Interface edits in an antibody Fv directed at an XRE family transcriptional regulator

The target was an XRE family transcriptional regulator from Levilactobacillus.

Target sequence: MRMWLKRWRDVNGLTQKQAARAVEIPETTFASYEQGHRSPSVDRAKTIAEKMNDISRGEDVKWTYFFDDVVLISSTKRSEEVS

Starting Fv, numbered sequentially along each chain: VH: QVQLTESGPGLVAPSQSLSITCTVSGFSLTSRAVHWVRQPPGKGLEWLVVIKNDGKKEYNSALKSRLSISKDNSKSQVFLKMNSLQTDDTAMYYCARYPALDYWGQGTTLTVSS VL: DIELTQSPATLSVTPGDSVSLSCRASQSGIVASHWYQQKSHESPRLLIKYGDLRASGIPSRFSGSGSGTDFTLSINSVETEDFGMYFCQQTKDGISTFGGGTKLEIK

The two are predicted to dock like this:
């Protein structure tokens, strides 16, 4: 399981379905990547990481995260101050 | 708080060039892409171009030969240029923040008339 | 590139009615789909992003649904402030397209 991918979704407030639409891949493909059942090609990983970084509110995603054993990413959403 | 503001010339003669500036505040141009969208009077929305946080650009294919976009991250400004203006380029021009265009400027009107 | 068809072009309703607005893409593929409201003399306002996620501050009477190339905006119990234009947008590979719009007007 790629917990960093789930954390990325949580930081951005997205379900798997919404995240898949945001990075323009099928929902089942996104779920399979998150669960660790499948790995993208290097070219696909780079494209997905670019799209994730276009919408990210956290640390930039590196395409190499899809191929690393342990990746940590912030799960804390940025809060807007109420004034 | 997020704000986008367009400024442009208002009235331009045919065959001339348009330069419009989008000034942003409340976010960094290194964190978010900015899109340009236009709306002719009484008509729908037409997407023009995006400049991404990393400076990559994508264009409406029908208008690509006439459009250019750039930005100055330190001044929080995005610049749209359109060449060879014709009367059907008359429209309201908006800039908007990505993703999902969640914040829009108030727009600036361009009239192309002799 | 994607062509988007919104239907109907005009929808005349009485406040309290529930309605659905359609947005269909000409080509298959996985897209990000968004919905906007535009009232007279105003800038567009984001309602729904990624097919079914309400934007911040949008009342729960607005909802999005759909899959593939067919997306729907639903408004349960239309209020008088809801009259205006509604546009869908789909994005693929950084290239964006808007639908032609649906006008929601008082009957």
């Amino acid at each position: 399981m790629r917990m960093w991918l789930k954390r990325w979704r949580d930081v951005n407030g997205l379900t798997q379905k919404q995240a898949a639409r945001a990075v323009e891949i099928p929902e089942t493909t996104f779920a399979s990547y998150e669960q660790g059942h499948r790995s993208p090609s290097v070219d696909r990983a780079k494209t997905i990481a670019e799209k994730m970084n276009d919408i990210s509110r956290g640390e930039d995603v590196k395409w190499t995260y899809f191929f690393d054993d342990v990746v940590l990413i912030s799960s804390t959403k940025r809060s807007e101050e109420v004034s | 708080q997020v704000q986008l503001t367009e400024s442009g010339p208002g009235l331009v003669a045919p065959s001339q060039s348009l330069s419009i500036t989008c000034t942003v505040s409340g976010f960094s141009l290194t964190s978010r892409a900015v899109h340009w969208v236009r709306q002719p009077p009484g008509k729908g929305l037409e997407w023009l171009v995006v400049i991404k946080n990393d400076g990559k650009k994508e264009y409406n294919s029908a208008l690509k030969s006439r459009l250019s976009i750039s930005k100055d991250n330190s001044k929080s400004q995005v610049f749209l240029k359109m060449n060879s203006l014709q009367t059907d380029d008359t429209a309201m021009y908006y800039c908007a923040r990505y993703p999902a265009l969640d914040y829009w400027g108030q727009g600036t009107t361009l009239t192309v008339s002799s | 590139d994607i062509e988007l068809t919104q239907s109907p072009a005009t929808l005349s309703v009485t406040p309290g009615d529930s309605v659905s607005l359609s947005c269909r893409a000409s080509q298959s593929g996985i897209v990000a789909s968004h919905w906007y409201q535009q009232k007279s003399h105003e800038s567009p306002r984001l309602l729904i992003k990624y097919g079914d996620l309400r934007a911040s501050g949008i009342p729960s009477r607005f909802s999005g649904s759909g899959s593939g190339t067919d997306f729907t905006l639903s408004i349960n119990s239309v209020e008088t402030e809801d009259f205006g234009m509604y546009f869908c947008q789909q994005t693929k590979d950084g290239i964006s397209t808007f639908g032609g719009g649906t006008k929601l007007e008082i009957k």

All structures and effects on binding were predictions, presumably reasonable, and none was measured.

The first candidate combined VL G51F, L53I and K92R. Leu53 had rested against target Gln18, while Gly51 and Lys92 had only grazed target Arg21 and Glu24, respectively. Following these edits, the complex was predicted to be far less stable than with the starting design. No reliable pose emerged, so crowding of target Arg21 by the new ring was only one possible cause.

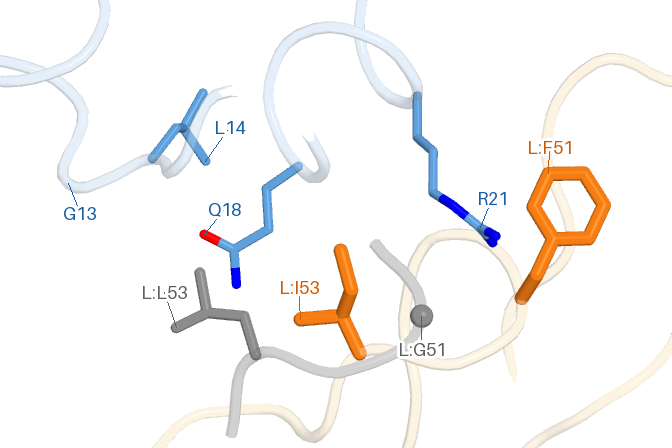
VL L53I and G51F are shown near target Gln18 and Arg21, with old side chains gray, new ones orange and target residues blue. Throughout, dashed lines are the polar contacts of just the one model drawn; the discussion ignores those that don't recur across predictions.

The next candidate carried VL D93T and G94E. Asp93 had formed a salt bridge with target Lys51 and a backbone hydrogen bond with target Glu24, which Gly94 brushed. The computed binding call was a large loss against the starting design. The Fv could not be placed with confidence, perhaps because the edits removed a charge pair and put a carboxylate near acidic target residues.

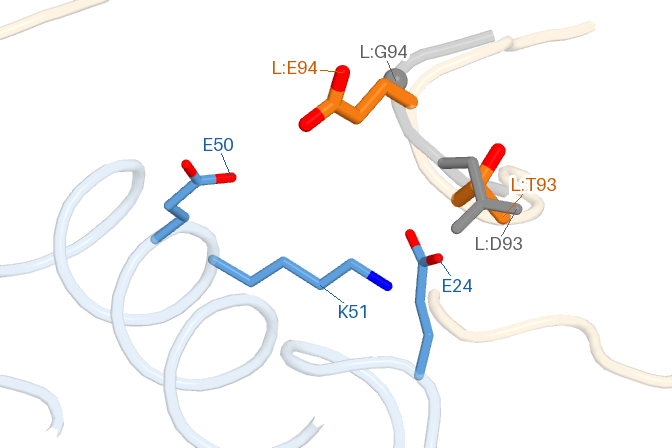
VL D93T and G94E are laid onto the earlier pose beside target Glu24, Glu50 and Lys51.

VH R32K and A100N were then combined with VL G94F. VH Arg32 had lain near the like charge of target Arg57, VH Ala100 had made no lasting contact, and VL Gly94 had skimmed target Glu24. The modelled complex suggested that these edits tightened binding, and all three were carried forward. VH Lys32 hydrogen-bonded to the backbone of target Ser56, and VL Phe94 lay against target Glu50 and Asp54. VH Asn100 found no steady partner, and VH Lys56 lost its salt bridge to target Glu50. Reduced repulsion and added aromatic packing may both have helped.

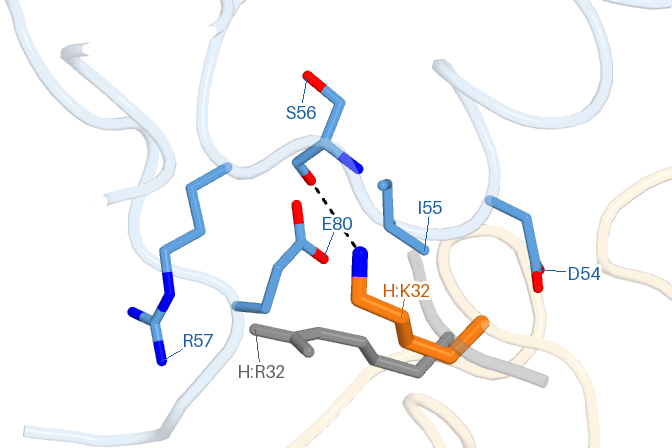
VH R32K is shown with target Asp54, Ser56 and Arg57.

VH S31E replaced a serine at the fringe of target Asp54. Binder with this edit was predicted to be comparable to the best design so far, which was retained. The glutamate only brushed target Asn53 and Asp54, probably too lightly to matter.

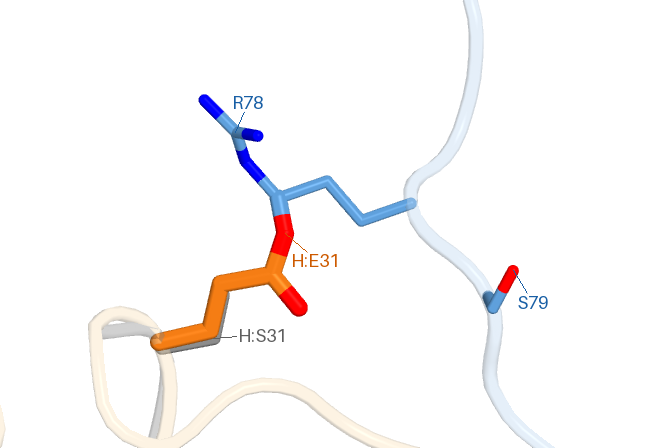
VH S31E is shown with target Arg78 and Ser79, the old binder laid onto the new pose.

VH K32N and A33V altered the lysine bonded to target Ser56 and an alanine that scarcely reached target Asp54. When they were introduced, the predicted complex was weaker than that of the best design so far. Val33 packed against target Asp54, but Asn32 held no steady contact, and VH Arg97 now lay near target Arg57. The lost hydrogen bond and added repulsion may have outweighed the packing.

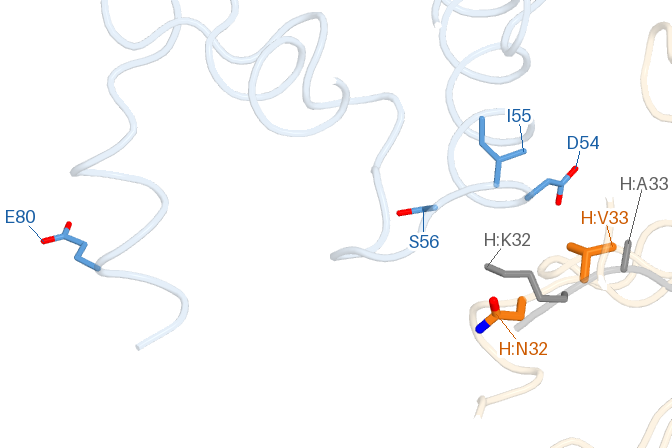
VH K32N and A33V are shown with target Asp54, Ile55 and Ser56.

Another candidate joined VH Y103W to VL Y50I and K92L. VL Tyr50 had covered target Leu14, Gln18 and Ala22 and made a backbone hydrogen bond with target Arg21. VH Tyr103 had no regular partner, and VL Lys92 had grazed target Glu24. The edits compromised predicted affinity and were dropped. VL Ile50 kept the tyrosine's contacts except target Leu14, while the other two positions stayed peripheral. VL Gly66 lost its backbone bond to target Arg21, which gained a salt bridge with VL Asp52, and VH Lys32 and Asn100 gained packing against target Asn53 and Ile55, respectively. These gains may not have made up for the ring's broad reach.

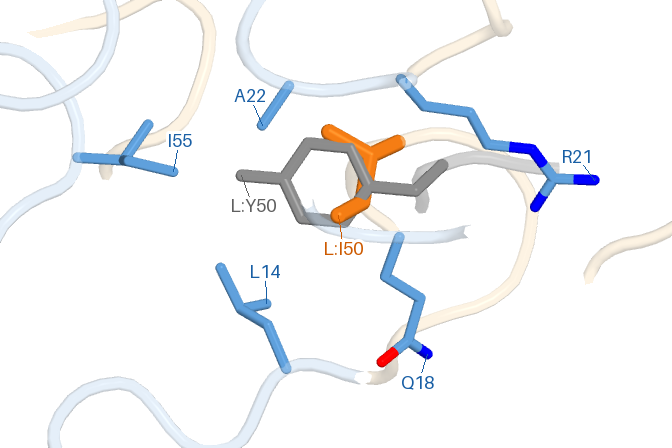
VL Y50I is shown among target Leu14, Gln18, Arg21 and Ala22.

VH A33G removed the methyl group of the alanine beside target Asp54. Following this edit, the modelled complex was less stable than that of the best design so far. Gly33 made no lasting contact, although VH Tyr98 gained a hydrogen bond to target Asp54. Glycine may have made CDR-H1 too flexible, but the contacts alone did not explain the loss.

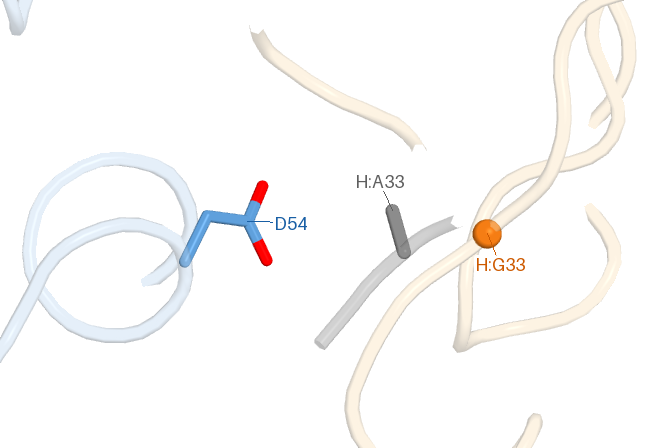
VH A33G is shown beside target Asp54.

VH K32Q and K52V came with VL L53H. VH Lys32 had bonded to target Ser56, VH Lys52 had formed a salt bridge with target Glu50, and VL Leu53 had leaned on target Gln18. The predicted binding call was a heavy loss relative to the best design so far. No dependable pose was found. Valine could not have kept the salt bridge, though its share of the loss was unknown.

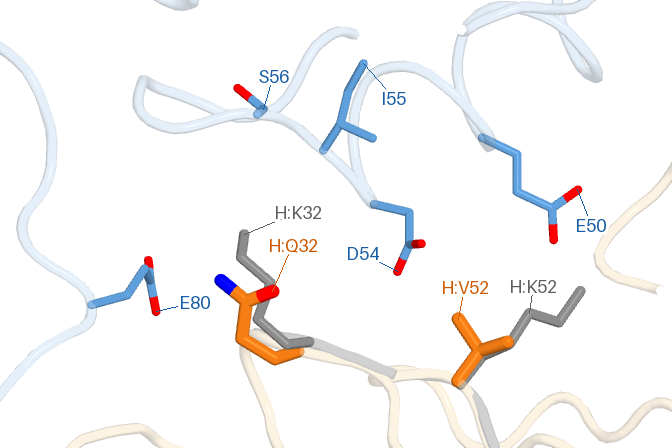
VH K32Q and K52V are laid onto the earlier pose near target Glu50 and Ser56.

VL D52S, L53F and D93N followed. Asp52 had hydrogen-bonded to target Gln18, Leu53 had packed against it, and Asp93 had engaged target Glu24 and Lys51. Modelling suggested that these edits greatly loosened binding versus the best design so far. The pose was uncertain, but removing two negative charges plausibly weakened attraction to target Arg21 and Lys51.

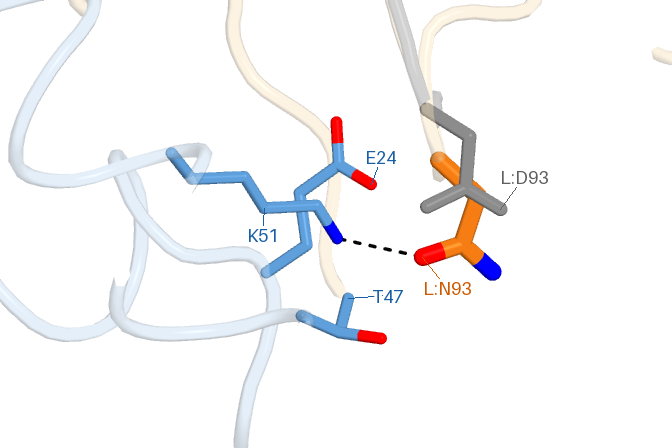
VL D93N is shown with target Glu24, Thr47 and Lys51.

VH K32R and Y98N were tried with VL D52S. VH Tyr98 had lain across target Asp54 and Ile55, while VH Lys32 and VL Asp52 had bonded to target Ser56 and Gln18, respectively. This binder was predicted to be a far weaker hit than the best design so far. It had no convincing pose. Asparagine was probably too small to replace the ring, although either accompanying edit could have contributed.

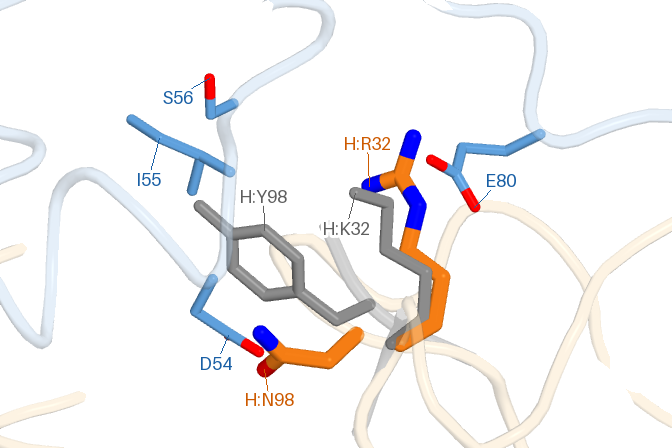
VH K32R and Y98N are laid onto the earlier pose beside target Asp54, Ile55 and Ser56.

VL D52E and L53N changed two neighbours that both touched target Gln18. When they were introduced, the computed complex was much weaker than that of the best design so far. New contacts could not be assigned. Since the charge was preserved, the result suggested that this part of CDR-L2 needed aspartate's shorter reach, leucine's nonpolar surface, or both.

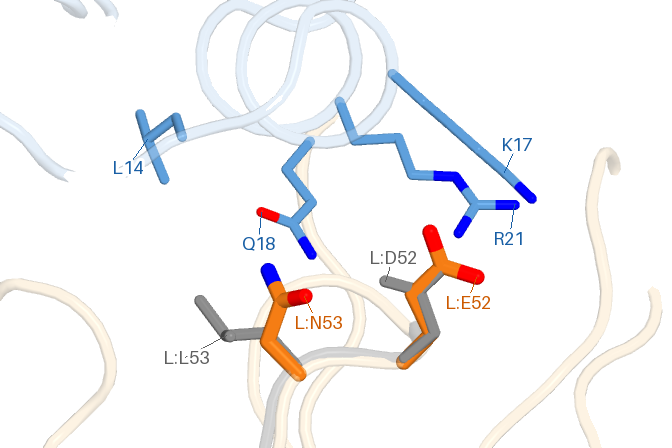
VL D52E and L53N are laid onto the earlier pose near target Gln18 and Arg21.

VL T91S trimmed a threonine that hardly met target Glu24. The edit boosted predicted affinity and was carried forward. Ser91 remained just as marginal, but VH Asn100 now packed against target Ile55 and hydrogen-bonded to its backbone. The benefit therefore seemed indirect, perhaps arising from a small adjustment between CDR-L3 and CDR-H3.

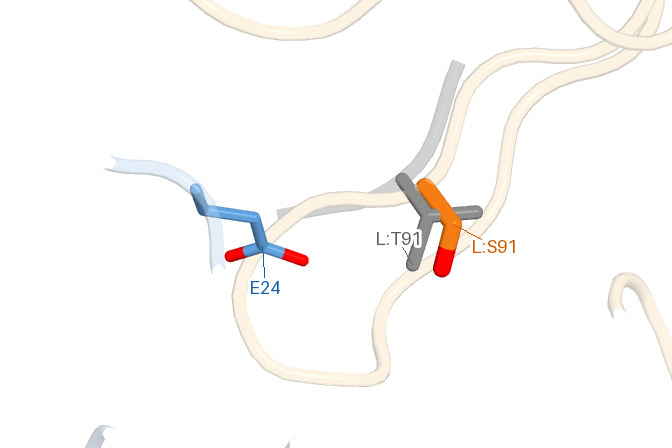
VL T91S is shown beside target Glu24.

The next candidate combined VH K52H with VL S91P and F94M. VH Lys52 had paired with target Glu50, VL Ser91 had skimmed target Glu24, and VL Phe94 had covered target Glu50 and Asp54. Following these edits, the complex was expected to be far less stable than that of the best design so far. Without a trustworthy pose, the lost charge, the constrained backbone and the missing ring all remained possible causes.

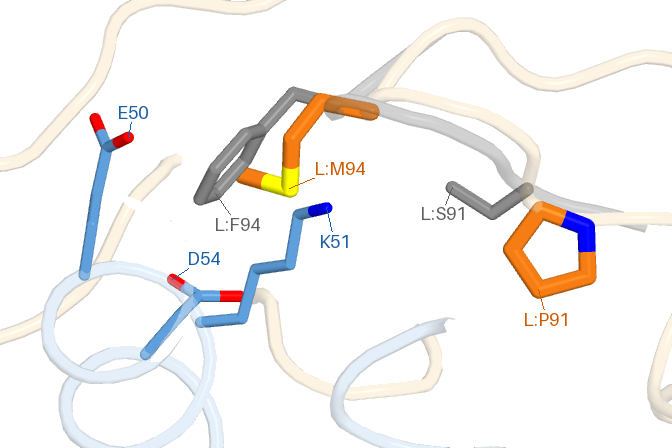
VL F94M and S91P are laid onto the earlier pose near target Glu50, Lys51 and Asp54.

VL A32P replaced an alanine nestled against target Arg21. The computed binding call was a large loss, and the edit was discarded. Pro32 still touched that arginine, but the pose shifted, separating VH Asn100 from target Ile55 and VL Tyr50 from target Gln18. Proline, with its restricted backbone and missing amide hydrogen, probably distorted CDR-L1.

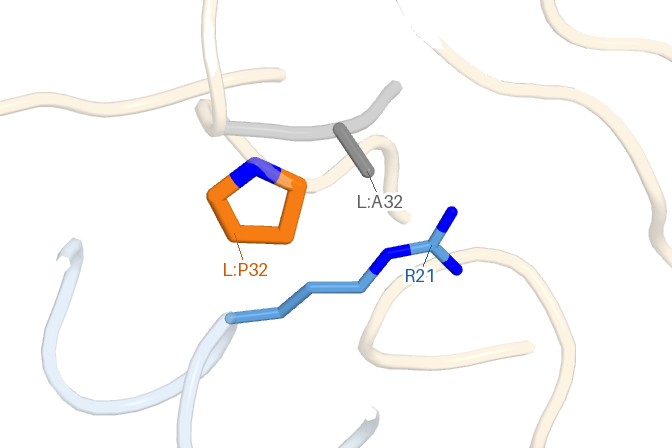
VL A32P is shown beside target Arg21.

VH A33S was paired with VL I30N. VH Ala33 by then made a backbone hydrogen bond with target Asp54, and VL Ile30 lay along target Glu24, Ile25 and Pro26. The modelled complex suggested tighter binding, and this became the best design so far. VH Ser33 kept the backbone bond and added a side-chain bond to the same aspartate, while VL Asn30 preserved the loop contacts. VH Tyr98 gained packing against target Asp54 and VL Tyr50 against target Arg21, although VH Asn100 let go of target Ile55. A small hydroxyl donor plausibly suited the carboxylate better than valine or glycine had, but neither edit was tested alone.

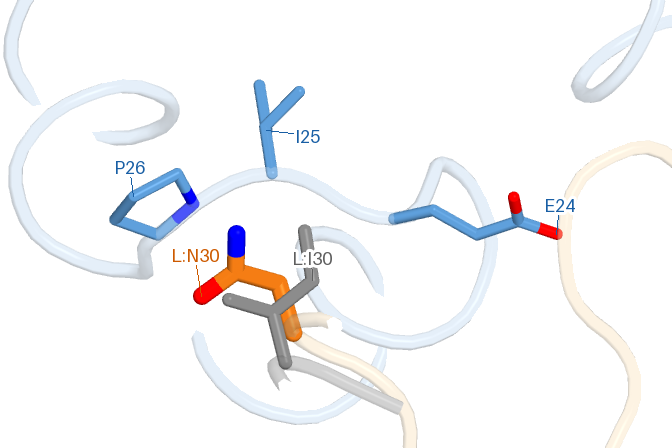
VL I30N is shown with target Glu24, Ile25 and Pro26.

VH S33K was combined with VL D52L and F94N. VH Ser33 and VL Asp52 had bonded to target Asp54 and Gln18, respectively, and VL Phe94 had spanned target Glu50, Lys51 and Asp54. This binder was predicted to be a much weaker hit than the best design so far. No pose was reliable, possibly because short hydrogen-bonding side chains and an aromatic surface were lost together.

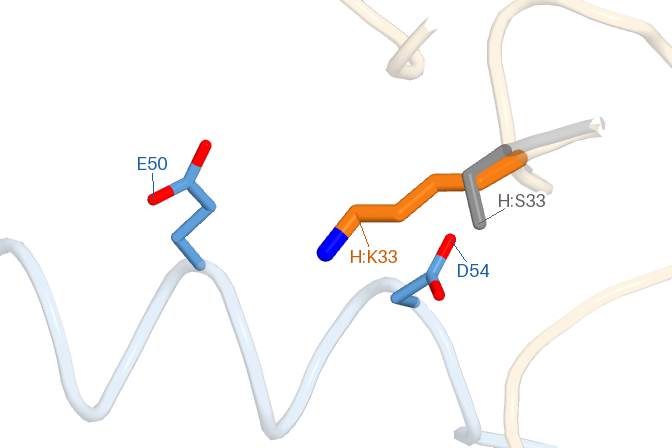
VH S33K is laid onto the earlier pose near target Glu50 and Asp54.

The best design overall carried VH R32K, A33S and A100N with VL I30N, T91S and G94F, and was predicted to bind far better than the starting design.

Final sequence: VH: QVQLTESGPGLVAPSQSLSITCTVSGFSLTSKSVHWVRQPPGKGLEWLVVIKNDGKKEYNSALKSRLSISKDNSKSQVFLKMNSLQTDDTAMYYCARYPNLDYWGQGTTLTVSS VL: DIELTQSPATLSVTPGDSVSLSCRASQSGNVASHWYQQKSHESPRLLIKYGDLRASGIPSRFSGSGSGTDFTLSINSVETEDFGMYFCQQSKDFISTFGGGTKLEIK

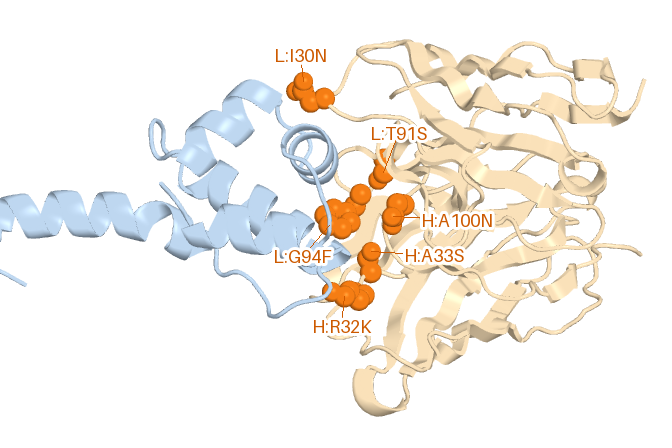
The whole final complex is shown with the target pale blue, the binder pale orange and side chains that differ from the start as orange spheres.

Along the target stretch from Glu50 to Ser56, the predictions favored aromatic packing surrounded by matched polar groups. VH Tyr98 and VL Phe94 supplied the rings, VH Ser33 offered a small donor to target Asp54, and VH Lys32 reached the backbone of target Asn53 and Ser56. VH Lys52 and VL Asp93 supplied countercharges for target Glu50 and Lys51, respectively. From target Leu14 to Pro26, they favored a broad ring at VL 50, aspartate at VL 52 and leucine at VL 53. VL 30 packed with either isoleucine or asparagine, and VL 91 did better with serine than threonine.

The predictions argued most directly against proline at VL 32 and glycine at VH 33, each tested alone. They also discouraged replacing VH Lys52 or Tyr98, or VL Tyr50, Asp52, Leu53, Asp93 or Phe94, although those residues were only ever changed alongside others.